Questions on a Minibinder for an SCP Domain Protein

The target is an SCP domain-containing protein from Mucilaginibacter; the sequence shown may be only one of its domains.

Target sequence: MNPYLLLLTFVLTVGKPKQHLALPHSVHMQAQQVDTSKLAILNLEKNLAGRYFDEDAKPVVLTPDEIEKANLLISEAISQYNADSEKIYKQNLANTKKYPGSVAYDPKIKSPSGYYKQIVAATNAKGEKEVWVNCFCKLDDWRPDNDKSYWRKNIVRVMDGGSCYFNLKINLTTETIIWFKVNGVS

Starting binder, 64 residues: VFFDDDDYEAVEVDIDDPDFVERLDDFFDRVRFMPGSFFFGYLDKNGKMYIEFYYSKESLRRLR

Predicted complex (target, then binder):
Amino acid sequence: MNPYLLLLTFVLTVGKPKQHLALPHSVHMQAQQVDTSKLAILNLEKNLAGRYFDEDAKPVVLTPDEIEKANLLISEAISQYNADSEKIYKQNLANTKKYPGSVAYDPKIKSPSGYYKQIVAATNAKGEKEVWVNCFCKLDDWRPDNDKSYWRKNIVRVMDGGSCYFNLKINLTTETIIWFKVNGVS
Amino acid sequence: VFFDDDDYEAVEVDIDDPDFVERLDDFFDRVRFMPGSFFFGYLDKNGKMYIEFYYSKESLRRLR
């Protein structure tokens, strides 16, 4: 099933034209509800996230409404991934029967509201706003010297850890998920 | 999140591939002997779900 068709179906179902105009007040109220305790905005020029953007991309500041739009697209990507990941999990369960003592890997992203998010934003050559989003469910495995603020200034880099770690690229202007990646286990 | 893809051999398996079960099995059997290998669940822009396997080139050479 094509996620872009699902996104179009949501738009067509939720409020083709009239409700869209009525939501500016609600969007403002939602921006005041953004929880920054688990959200960090990182500067493109000060980290390695630049490899996810074209060389001519330029840093941009997101508005609260744009952050909320990103959150909605992230939630949609998680839902689609979780729906497809059930097939992977069923196979992993079958494999544990071959290897007594092994534990089935569950690739599902559980409790996404508890994840920390790092966002890097840039404008591409077409003037479109793109974001890279890096998500993780805990802070302990990569924190040097128990620095509780490390993730607010530095990209969290983990290659395994399963569904506790995922990242994605979004085009906010076109409201599309460019790609979505969830870590595996080793 | 960051790795140098020149250090890895990459294989993608569509989760709807009839060989998906066998390929996932094979990866877990092989990774015991190929340290530094990993995988992602990957959803592309067209909504297709894959598993991307990355086999360490260093580990591949040592199997020879």
């Amino acid at each position: 099933m094509n996620p872009y068709l699902l996104l179009l179906t949501f738009v067509l179902t939720v409020g083709k034209p009239k409700q869209h105009l009525a939501l500016p007040h609600s969007v403002h109220m939602q921006a005041q509800q953004v929880d920054t305790s688990k959200l960090a905005i990182l500067n493109l020029e000060k980290n390695l996230a630049g490899r996810y953007f074209d060389e001519d991309a330029k840093p941009v500041v997101l508005t609260p409404d744009e952050i909320e739009k990103a959150n909605l697209l992230i939630s949609e990507a998680i839902s689609q991934y979780n729906a497809d990941s059930e097939k992977i999990y069923k196979q992993n369960l079958a494999n544990t029967k071959k290897y007594p003592g092994s534990v089935a890997y569950d690739p599902k992203i559980k409790s996404p509201s508890g994840y920390y998010k790092q966002i890097v934003a840039a404008t591409n050559a077409k003037g479109e706003k793109e974001v890279w989003v890096n998500c993780f469910c805990k802070l302990d495995d990569w924190r040097p010297d128990n620095d509780k603020s490390y993730w607010r200034k530095n990209i969290v880099r983990v290659m395994d850890g399963g569904s506790c770690y995922f990242n994605l690229k979004i085009n906010l202007t076109t409201e599309t998920i460019i790609w979505f990646k969830v870590n595996g286990v080793s | 999140v960051f790795f140098d893809d020149d250090d890895y051999e990459a294989v993608e398996v569509d989760i709807d591939d009839p060989d998906f079960v066998e390929r996932l099995d094979d990866f877990f059997d092989r990774v015991r002997f190929m340290p530094g290998s990993f995988f992602f669940g990957y959803l592309d822009k067209n909504g297709k779900m894959y598993i991307e396997f990355y086999y360490s080139k260093e580990s591949l050479r040592r199997l020879r």

Every structure and every effect on binding discussed here is computed, read from a structure prediction model's own scoring of the interface, and none has been measured.

1. Problem: Position 24 of the binder lies in helix 1 and holds a leucine. Label the L24K variant as gain, loss or neutral with respect to predicted binding.
Solution: Gain, a plain one, and K24 is carried forward. L24 packs against the target's Q91, and K24 still does. Elsewhere, the binder's D5 picks up a salt bridge with the target's R51, while the backbone hydrogen bond from G47 to the target's Q80 disappears. A likely reason is that a long, charged lysine suits polar Q91 better than a greasy leucine does.

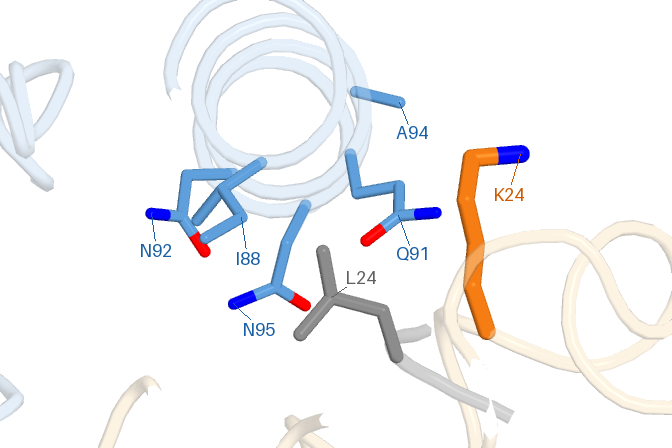
L24K in close-up, with the old side chain gray, the new one orange, and target residues I88, Q91, N92, A94 and N95 blue. Dashes in these pictures mark polar contacts in a single prediction; the description keeps to bonds found in a majority of the models.

2. Problem: Two neighbors in the binder's strand 2 change together, F40E and G41N. Could this pair weaken the predicted interaction with the target?
Solution: Unlikely; the model expects it to be much stronger, and both edits join the running best. F40 packs on the target's V182 and N183, whereas E40 forms a salt bridge with the target's R157. G41 offers only a backbone pairing with V182; N41 keeps that and adds a hydrogen bond and packing to the target's Y81. K24 now also hydrogen-bonds to Q91 and N92. Matching an acid to a basic residue probably helps, but the two edits are not separated.

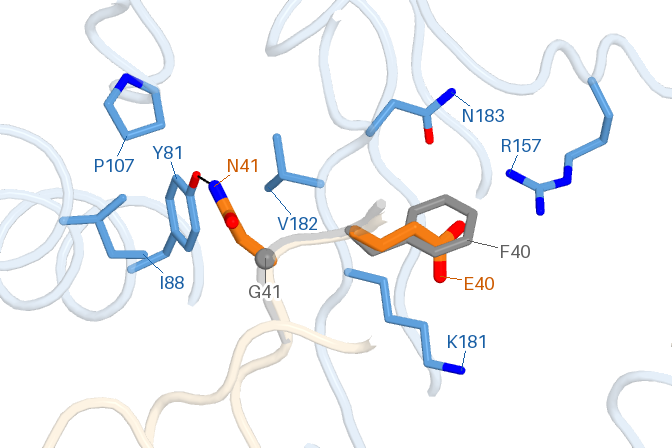
F40E and G41N in close-up, with target residues Y81, I88, P107, R157, K181, V182 and N183.

3. Problem: F2E puts an acid in the binder's N-terminal loop, and M49L swaps one hydrophobic side chain for another in strand 3. What is the expected binding outcome of the double variant?
Solution: Probably unchanged binding, so the running best stays as it is. F2 packs on the target's I155 and R157, while E2 packs on R51 instead. L49 keeps M49's contacts with the target's Y81, D84 and S85 and adds I88. The likely reason for the tie at position 49 is that leucine is about as large and as greasy as methionine.

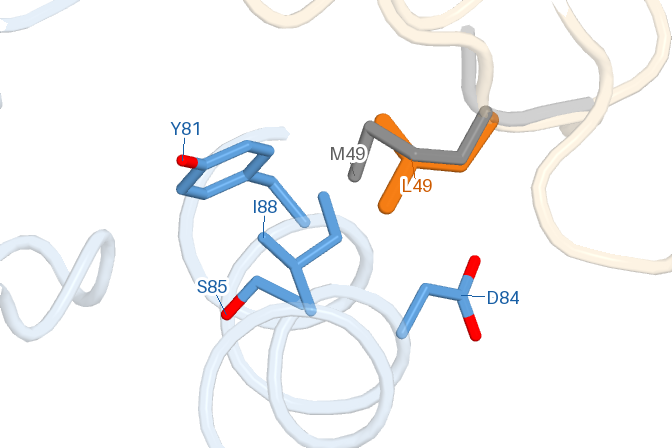
M49L in close-up, with target residues Y81, D84, S85 and I88.

4. Problem: F3D, in the N-terminal loop, and K24E, in helix 1, each bring in a negative charge. Is predicted binding to the target diminished in this variant?
Solution: Yes, severely diminished, and neither edit is kept. D3 gains a salt bridge with the target's R51, but F3's backbone hydrogen bond to R51 and its packing on M159 are gone. K24 hydrogen-bonds to Q91 and N92; E24 holds on to nothing lasting. Trading a base for an acid may cost the helix its grip there, though the pair cannot say which edit does the harm.

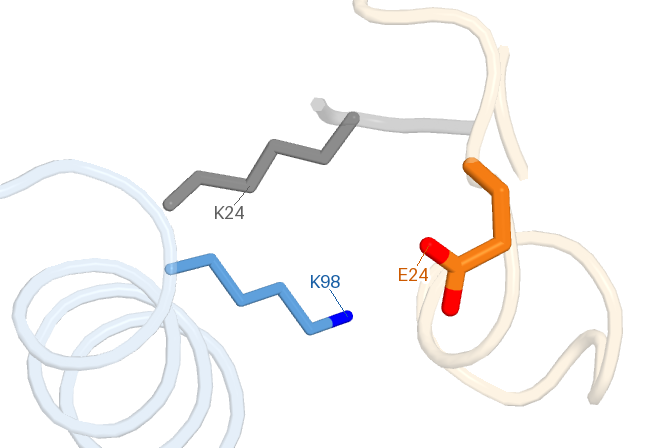
K24E in close-up, the old binder laid onto the new pose, with target residue K98.

5. Problem: F2L, in the N-terminal loop, and F39M, in strand 2, both replace an aromatic ring with a flexible hydrophobic chain. Label the variant as gain, loss or neutral with respect to predicted binding.
Solution: Loss, and a large one; the running best stands. F2 rests on I155 and R157, while L2 makes only faint contact with the target. M39 keeps the backbone pairing with the target's G184 but gives up F39's packing on G184 and V185. Losing two flat rings plausibly explains the drop, without showing which matters more.

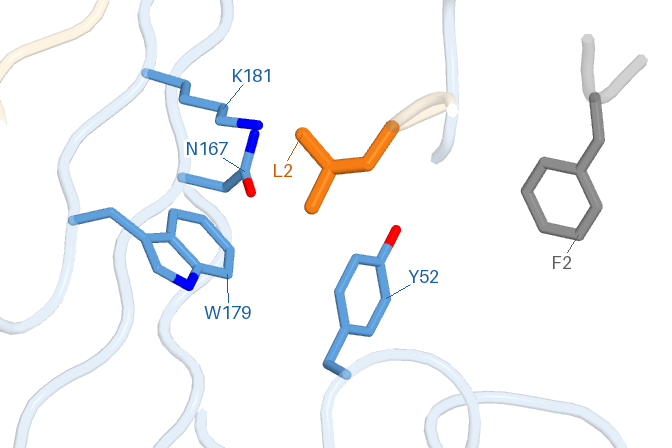
F2L in close-up, the old binder laid onto the new pose, with target residues Y52, N167, W179 and K181.

6. Problem: F39P places a proline in strand 2, and K45Y places an aromatic ring in the loop after it. Could these edits weaken the predicted interaction?
Solution: Yes, they likely weaken it a great deal, and both are dropped. In the running best, F39 pairs through its backbone with G184 and packs on G184 and V185, while K45 does much the same with I178. In the variant the model cannot place the binder reliably, so no new contacts can be read. Proline has no backbone N-H to offer a strand, which may be part of the trouble.

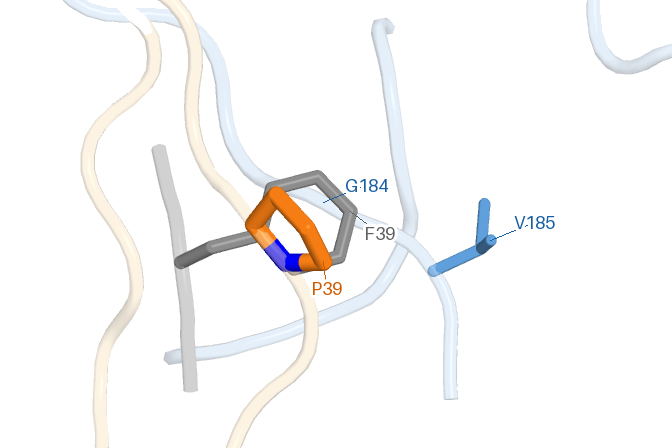
F39P in close-up, with target residues G184 and V185.

7. Problem: Position 45, in the loop after strand 2, now changes alone: K45W. What is the expected binding outcome?
Solution: Probably much diminished binding, so K45 stays. The puzzle is that W45 keeps both the backbone pairing with the target's I178 and the packing on it. Elsewhere, F39 gains packing on the target's Y105 and K24 loses its hydrogen bond to Q91. These contacts do not account for so large a drop.

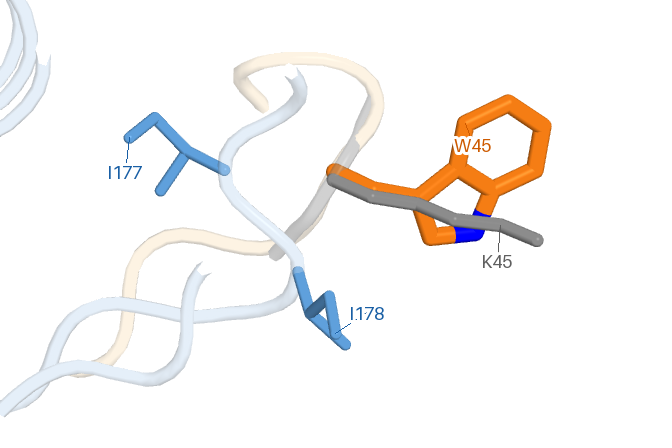
K45W in close-up, with target residues I177 and I178.

8. Problem: F39S, alone this time, trades the strand 2 phenylalanine for a small polar serine. Is predicted binding to the target diminished?
Solution: Yes, diminished, by a plain margin, and F39 is retained. S39 keeps the backbone pairing with G184 but not the packing on G184 and V185. K24 also loses its hydrogen bonds to Q91 and N92, while the binder's R23 gains contacts with Q91 and N95. Serine is probably too small to fill the space a ring covers.

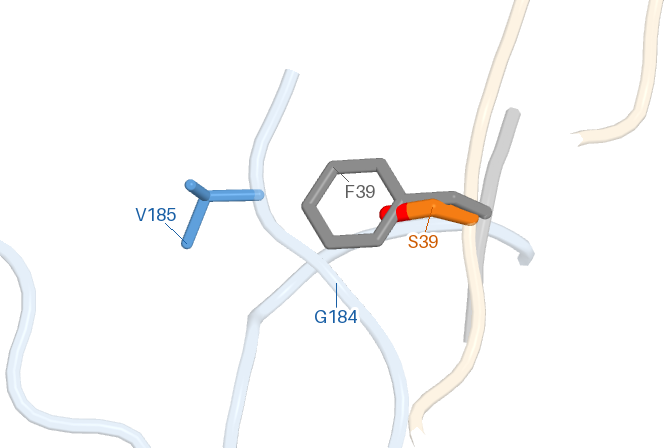
F39S in close-up, with target residues G184 and V185.

9. Problem: Y42F removes a hydroxyl in strand 2, and K45R exchanges one positive side chain for another in the following loop. Label the variant as gain, loss or neutral with respect to predicted binding.
Solution: Neutral, so neither edit is adopted. F42 packs on the target's W179 and K181 just as Y42 does, and R45 keeps K45's pairing with I178 and its packing there. The simplest reading is that each edit preserves what matters: an aromatic ring at 42, a positive charge at 45.

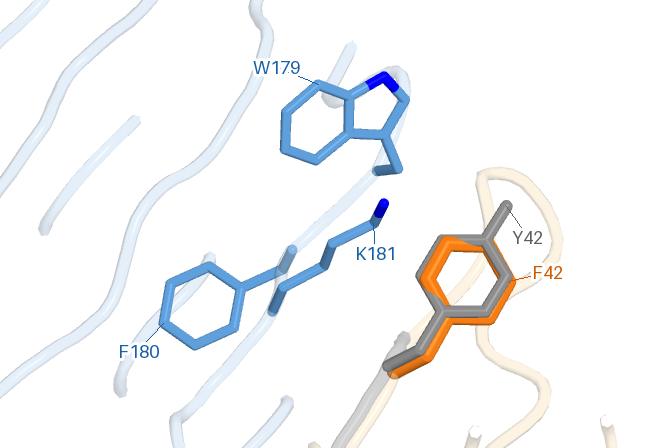
Y42F in close-up, with target residues W179, F180 and K181.

10. Problem: D25M removes an acid from helix 1, and F39I puts a branched aliphatic side chain in strand 2. Could this variant bind more weakly, by the model's estimate?
Solution: Yes, it is likely far weaker, and the running best is unchanged. D25 has only slight contact with the target's N95 and K98; M25 packs on Y99 instead. I39 keeps the backbone pairing with G184 but loses the packing on G184 and V185. The missing ring is a reasonable suspect, yet D25M may share the blame.

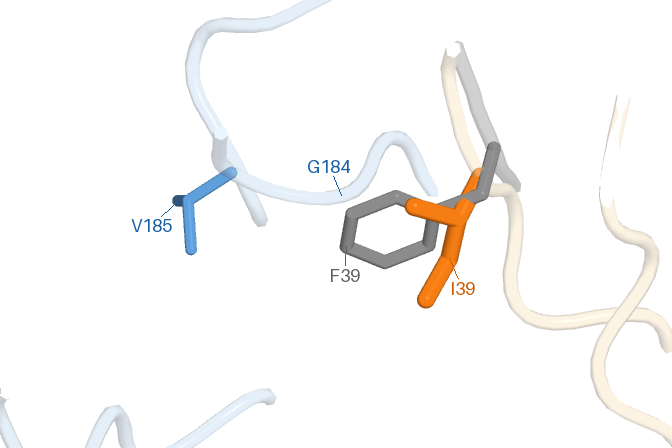
F39I in close-up, with target residues G184 and V185.

11. Problem: E40W and N41G return strand 2 to an aromatic residue followed by a glycine. What is the expected binding outcome?
Solution: Probably much diminished binding, and both edits are rejected. E40 has a salt bridge with R157, and N41 has its hydrogen bond to Y81. The model finds no dependable pose for the variant, so its contacts cannot be compared. Neither new side chain can replace the lost charge or amide, which likely contributes.

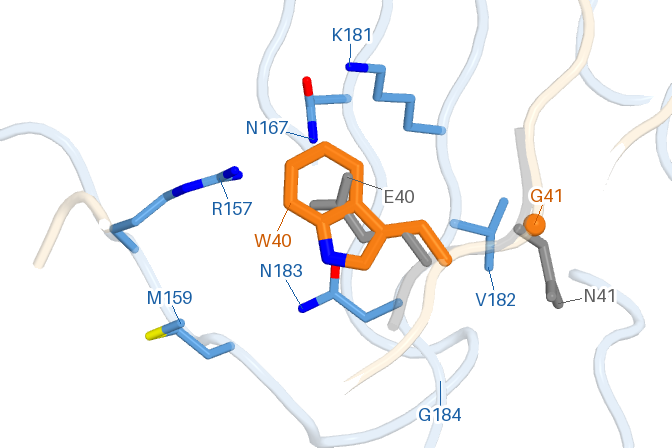
E40W and N41G in close-up, with target residues R157, M159, N167, K181, V182, N183 and G184.

12. Problem: V1T changes the binder's very first residue, in the N-terminal loop, from greasy to slightly polar. Is predicted binding diminished?
Solution: No, it is undiminished, though not improved, and V1 remains. V1 only grazes the target's R157, and T1 has no lasting contact at all. With so little resting on this side chain, there is probably little to lose.

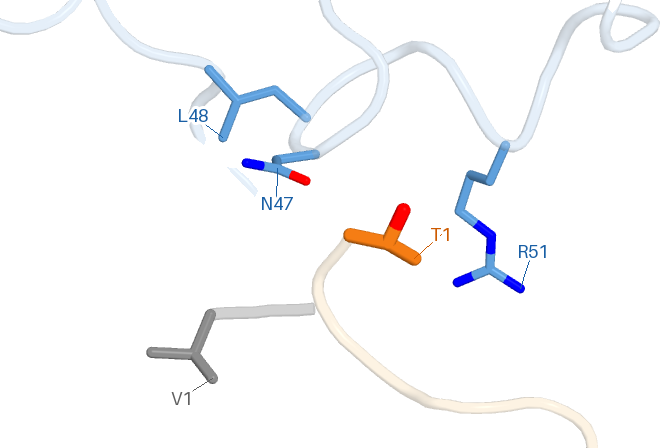
V1T in close-up, the old binder laid onto the new pose, with target residues N47, L48 and R51.

13. Problem: F3W and I15F each enlarge a hydrophobic side chain in a binder loop. Label the variant as gain, loss or neutral with respect to predicted binding.
Solution: Loss, again a large one, so F3 and I15 stay. W3 keeps the backbone hydrogen bond to R51 and the packing on M159, and adds R157. F15 still packs on the target's K87 and I88 but loses I15's backbone hydrogen bond to K87. Extra bulk may disturb the fit, though the contacts leave much unexplained and the edits are not separated.

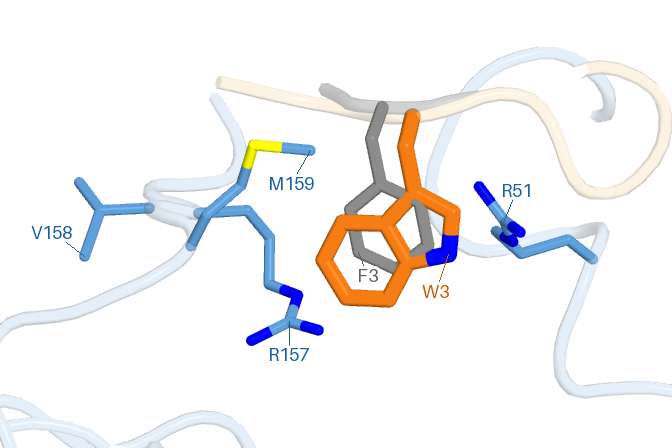
F3W in close-up, with target residues R51, R157, V158 and M159.

14. Problem: M49K puts a positive charge in strand 3 where a methionine sits. Could it weaken the predicted interaction with the target?
Solution: Yes, it likely weakens it severely, and M49 is kept. M49 packs on Y81, D84 and S85. With lysine there, the model gives no trustworthy placement, even though an acid, D84, is close by. The probable reason is that this spot needs a greasy side chain more than a charge.

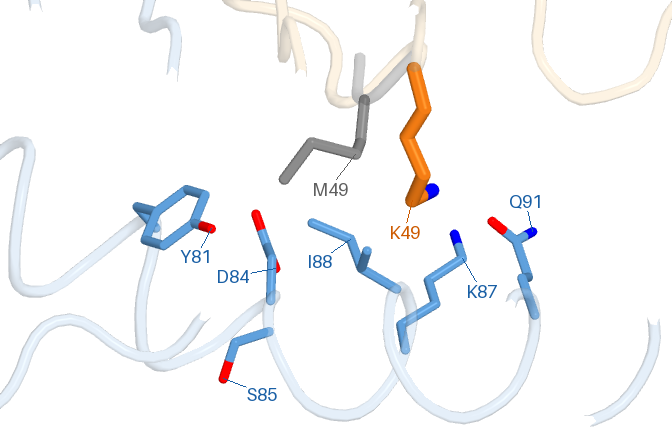
M49K in close-up, with target residues Y81, D84, S85, K87, I88 and Q91.

15. Problem: V1M and F2I reshuffle hydrophobic side chains at the start of the N-terminal loop. What is the expected binding outcome?
Solution: Probably unchanged binding; the running best holds. M1 now packs on the target's V158, and I2 packs on L48, R51 and R157 where F2 has I155 and R157. One greasy surface replaces another, which fits a tie.

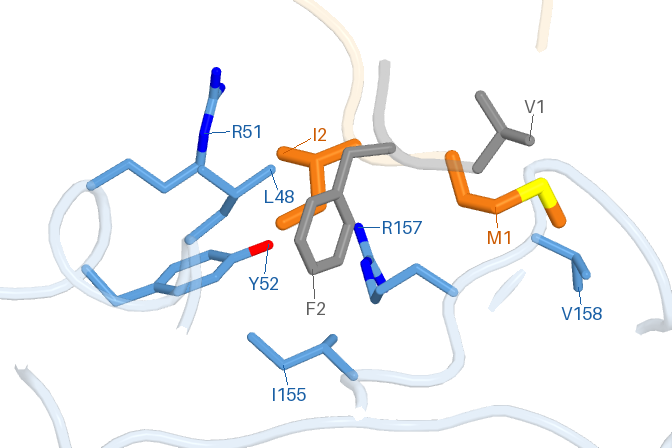
V1M and F2I in close-up, with target residues L48, R51, Y52, I155, R157 and V158.

16. Problem: N41D, in strand 2, exchanges an amide for an acid of nearly the same size. Is predicted binding diminished?
Solution: Yes, diminished, by a plain margin, and N41 stays. D41 keeps every contact N41 has: the hydrogen bond and packing to Y81, and the backbone pairing with V182. What is lost lies elsewhere, including K24's hydrogen bond to Q91. The added negative charge is the obvious suspect, but the contacts at 41 do not prove it.

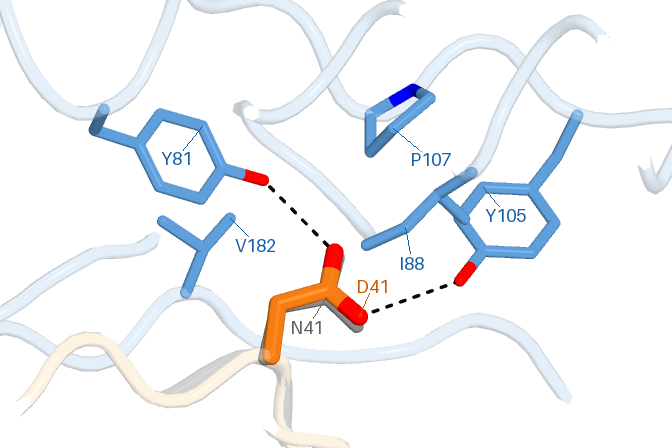
N41D in close-up, with target residues Y81, I88, Y105, P107 and V182.

17. Problem: F39Y adds a hydroxyl to the strand 2 ring, and E52D shortens an acid in strand 3. Label the variant as gain, loss or neutral with respect to predicted binding.
Solution: Gain, a plain one, and both edits enter the running best. Y39 keeps the pairing with G184 and the packing on G184 and V185, and its side chain adds a hydrogen bond to the backbone of V185. E52 scarcely meets the target's K181, and D52 has no steady contact. D25 gains a salt bridge with K98, while E40 loses its bridge to R157. The new hydroxyl probably helps, though E52D is not ruled out.

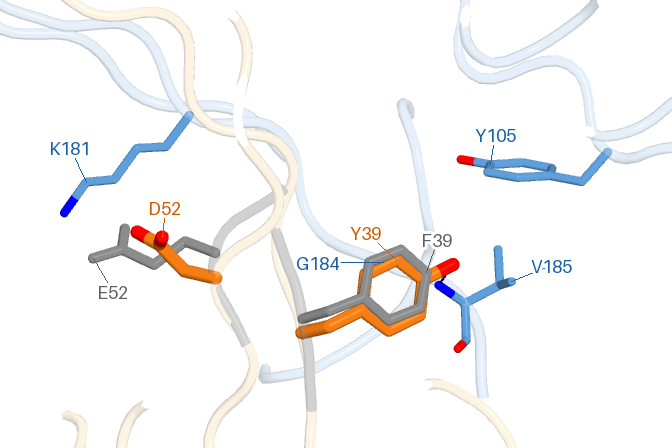
F39Y and E52D in close-up, with target residues Y105, K181, G184 and V185.

18. Problem: F3N puts a polar amide in the N-terminal loop, and D5E lengthens an acid nearby. Could the pair weaken the predicted interaction?
Solution: Yes, it likely weakens it, by a plain margin, and neither edit is kept. F3 packs on R51 and gives it a backbone hydrogen bond; N3 has neither and packs on M159. E5 keeps D5's salt bridge with R51. That points toward position 3, without settling it.

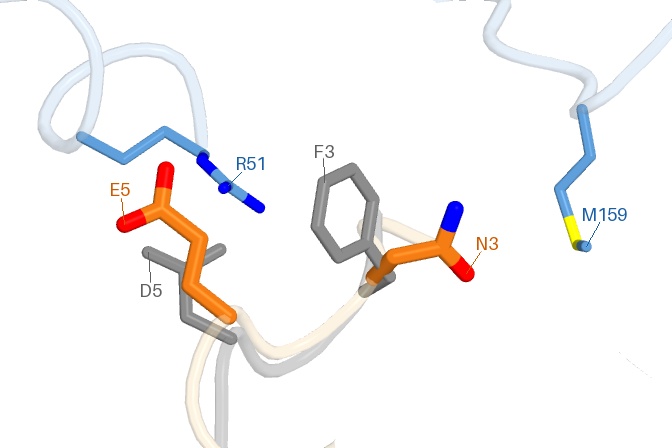
F3N and D5E in close-up, with target residues R51 and M159.

The overall best is therefore the starting binder with L24K, F40E, G41N, F39Y and E52D, and the model expects it to bind far better than the start.

Final binder: VFFDDDDYEAVEVDIDDPDFVERKDDFFDRVRFMPGSFYENYLDKNGKMYIDFYYSKESLRRLR

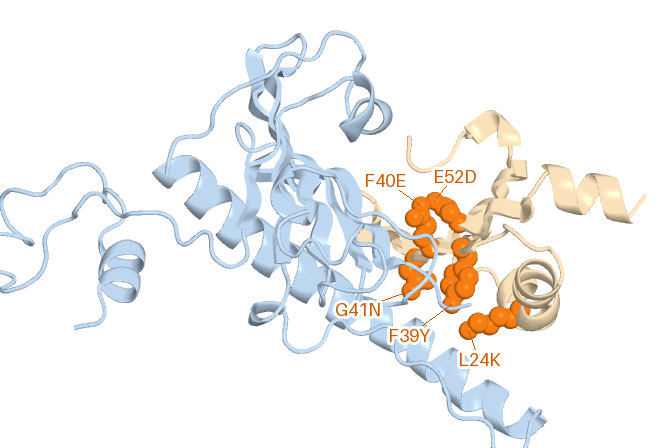
The whole final complex, target pale blue and binder pale orange, with the side chains that differ from the start as orange spheres.

What does this target want from a binder? The predictions favor a strand 2 that pairs with the target's strand through G184, V182 and F180. Position 39 there wants an aromatic ring, with tyrosine the best seen; serine alone does worse, and methionine, isoleucine and proline appear only in losing pairs. Position 40 favors an acid, facing R157 or K181, and position 41 an asparagine for Y81, not an aspartate; their joint arrival leaves the credit shared. An aromatic at 42 suits W179 and K181. Position 45 accepts lysine or arginine, while tryptophan is best avoided.

On the target's helices, lysine at 24 suits Q91 and N92, and position 49 needs a greasy side chain such as methionine or leucine, never lysine. Acids at 5, 16 and 25 answer the basic R51, K87 and K98, though D16 is never varied and the others change only alongside another edit. Phenylalanine at 3 looks worth keeping, since every variant that replaces it loses, always in company. Positions 1 and 2 appear more forgiving, though F2L does sit in one losing pair.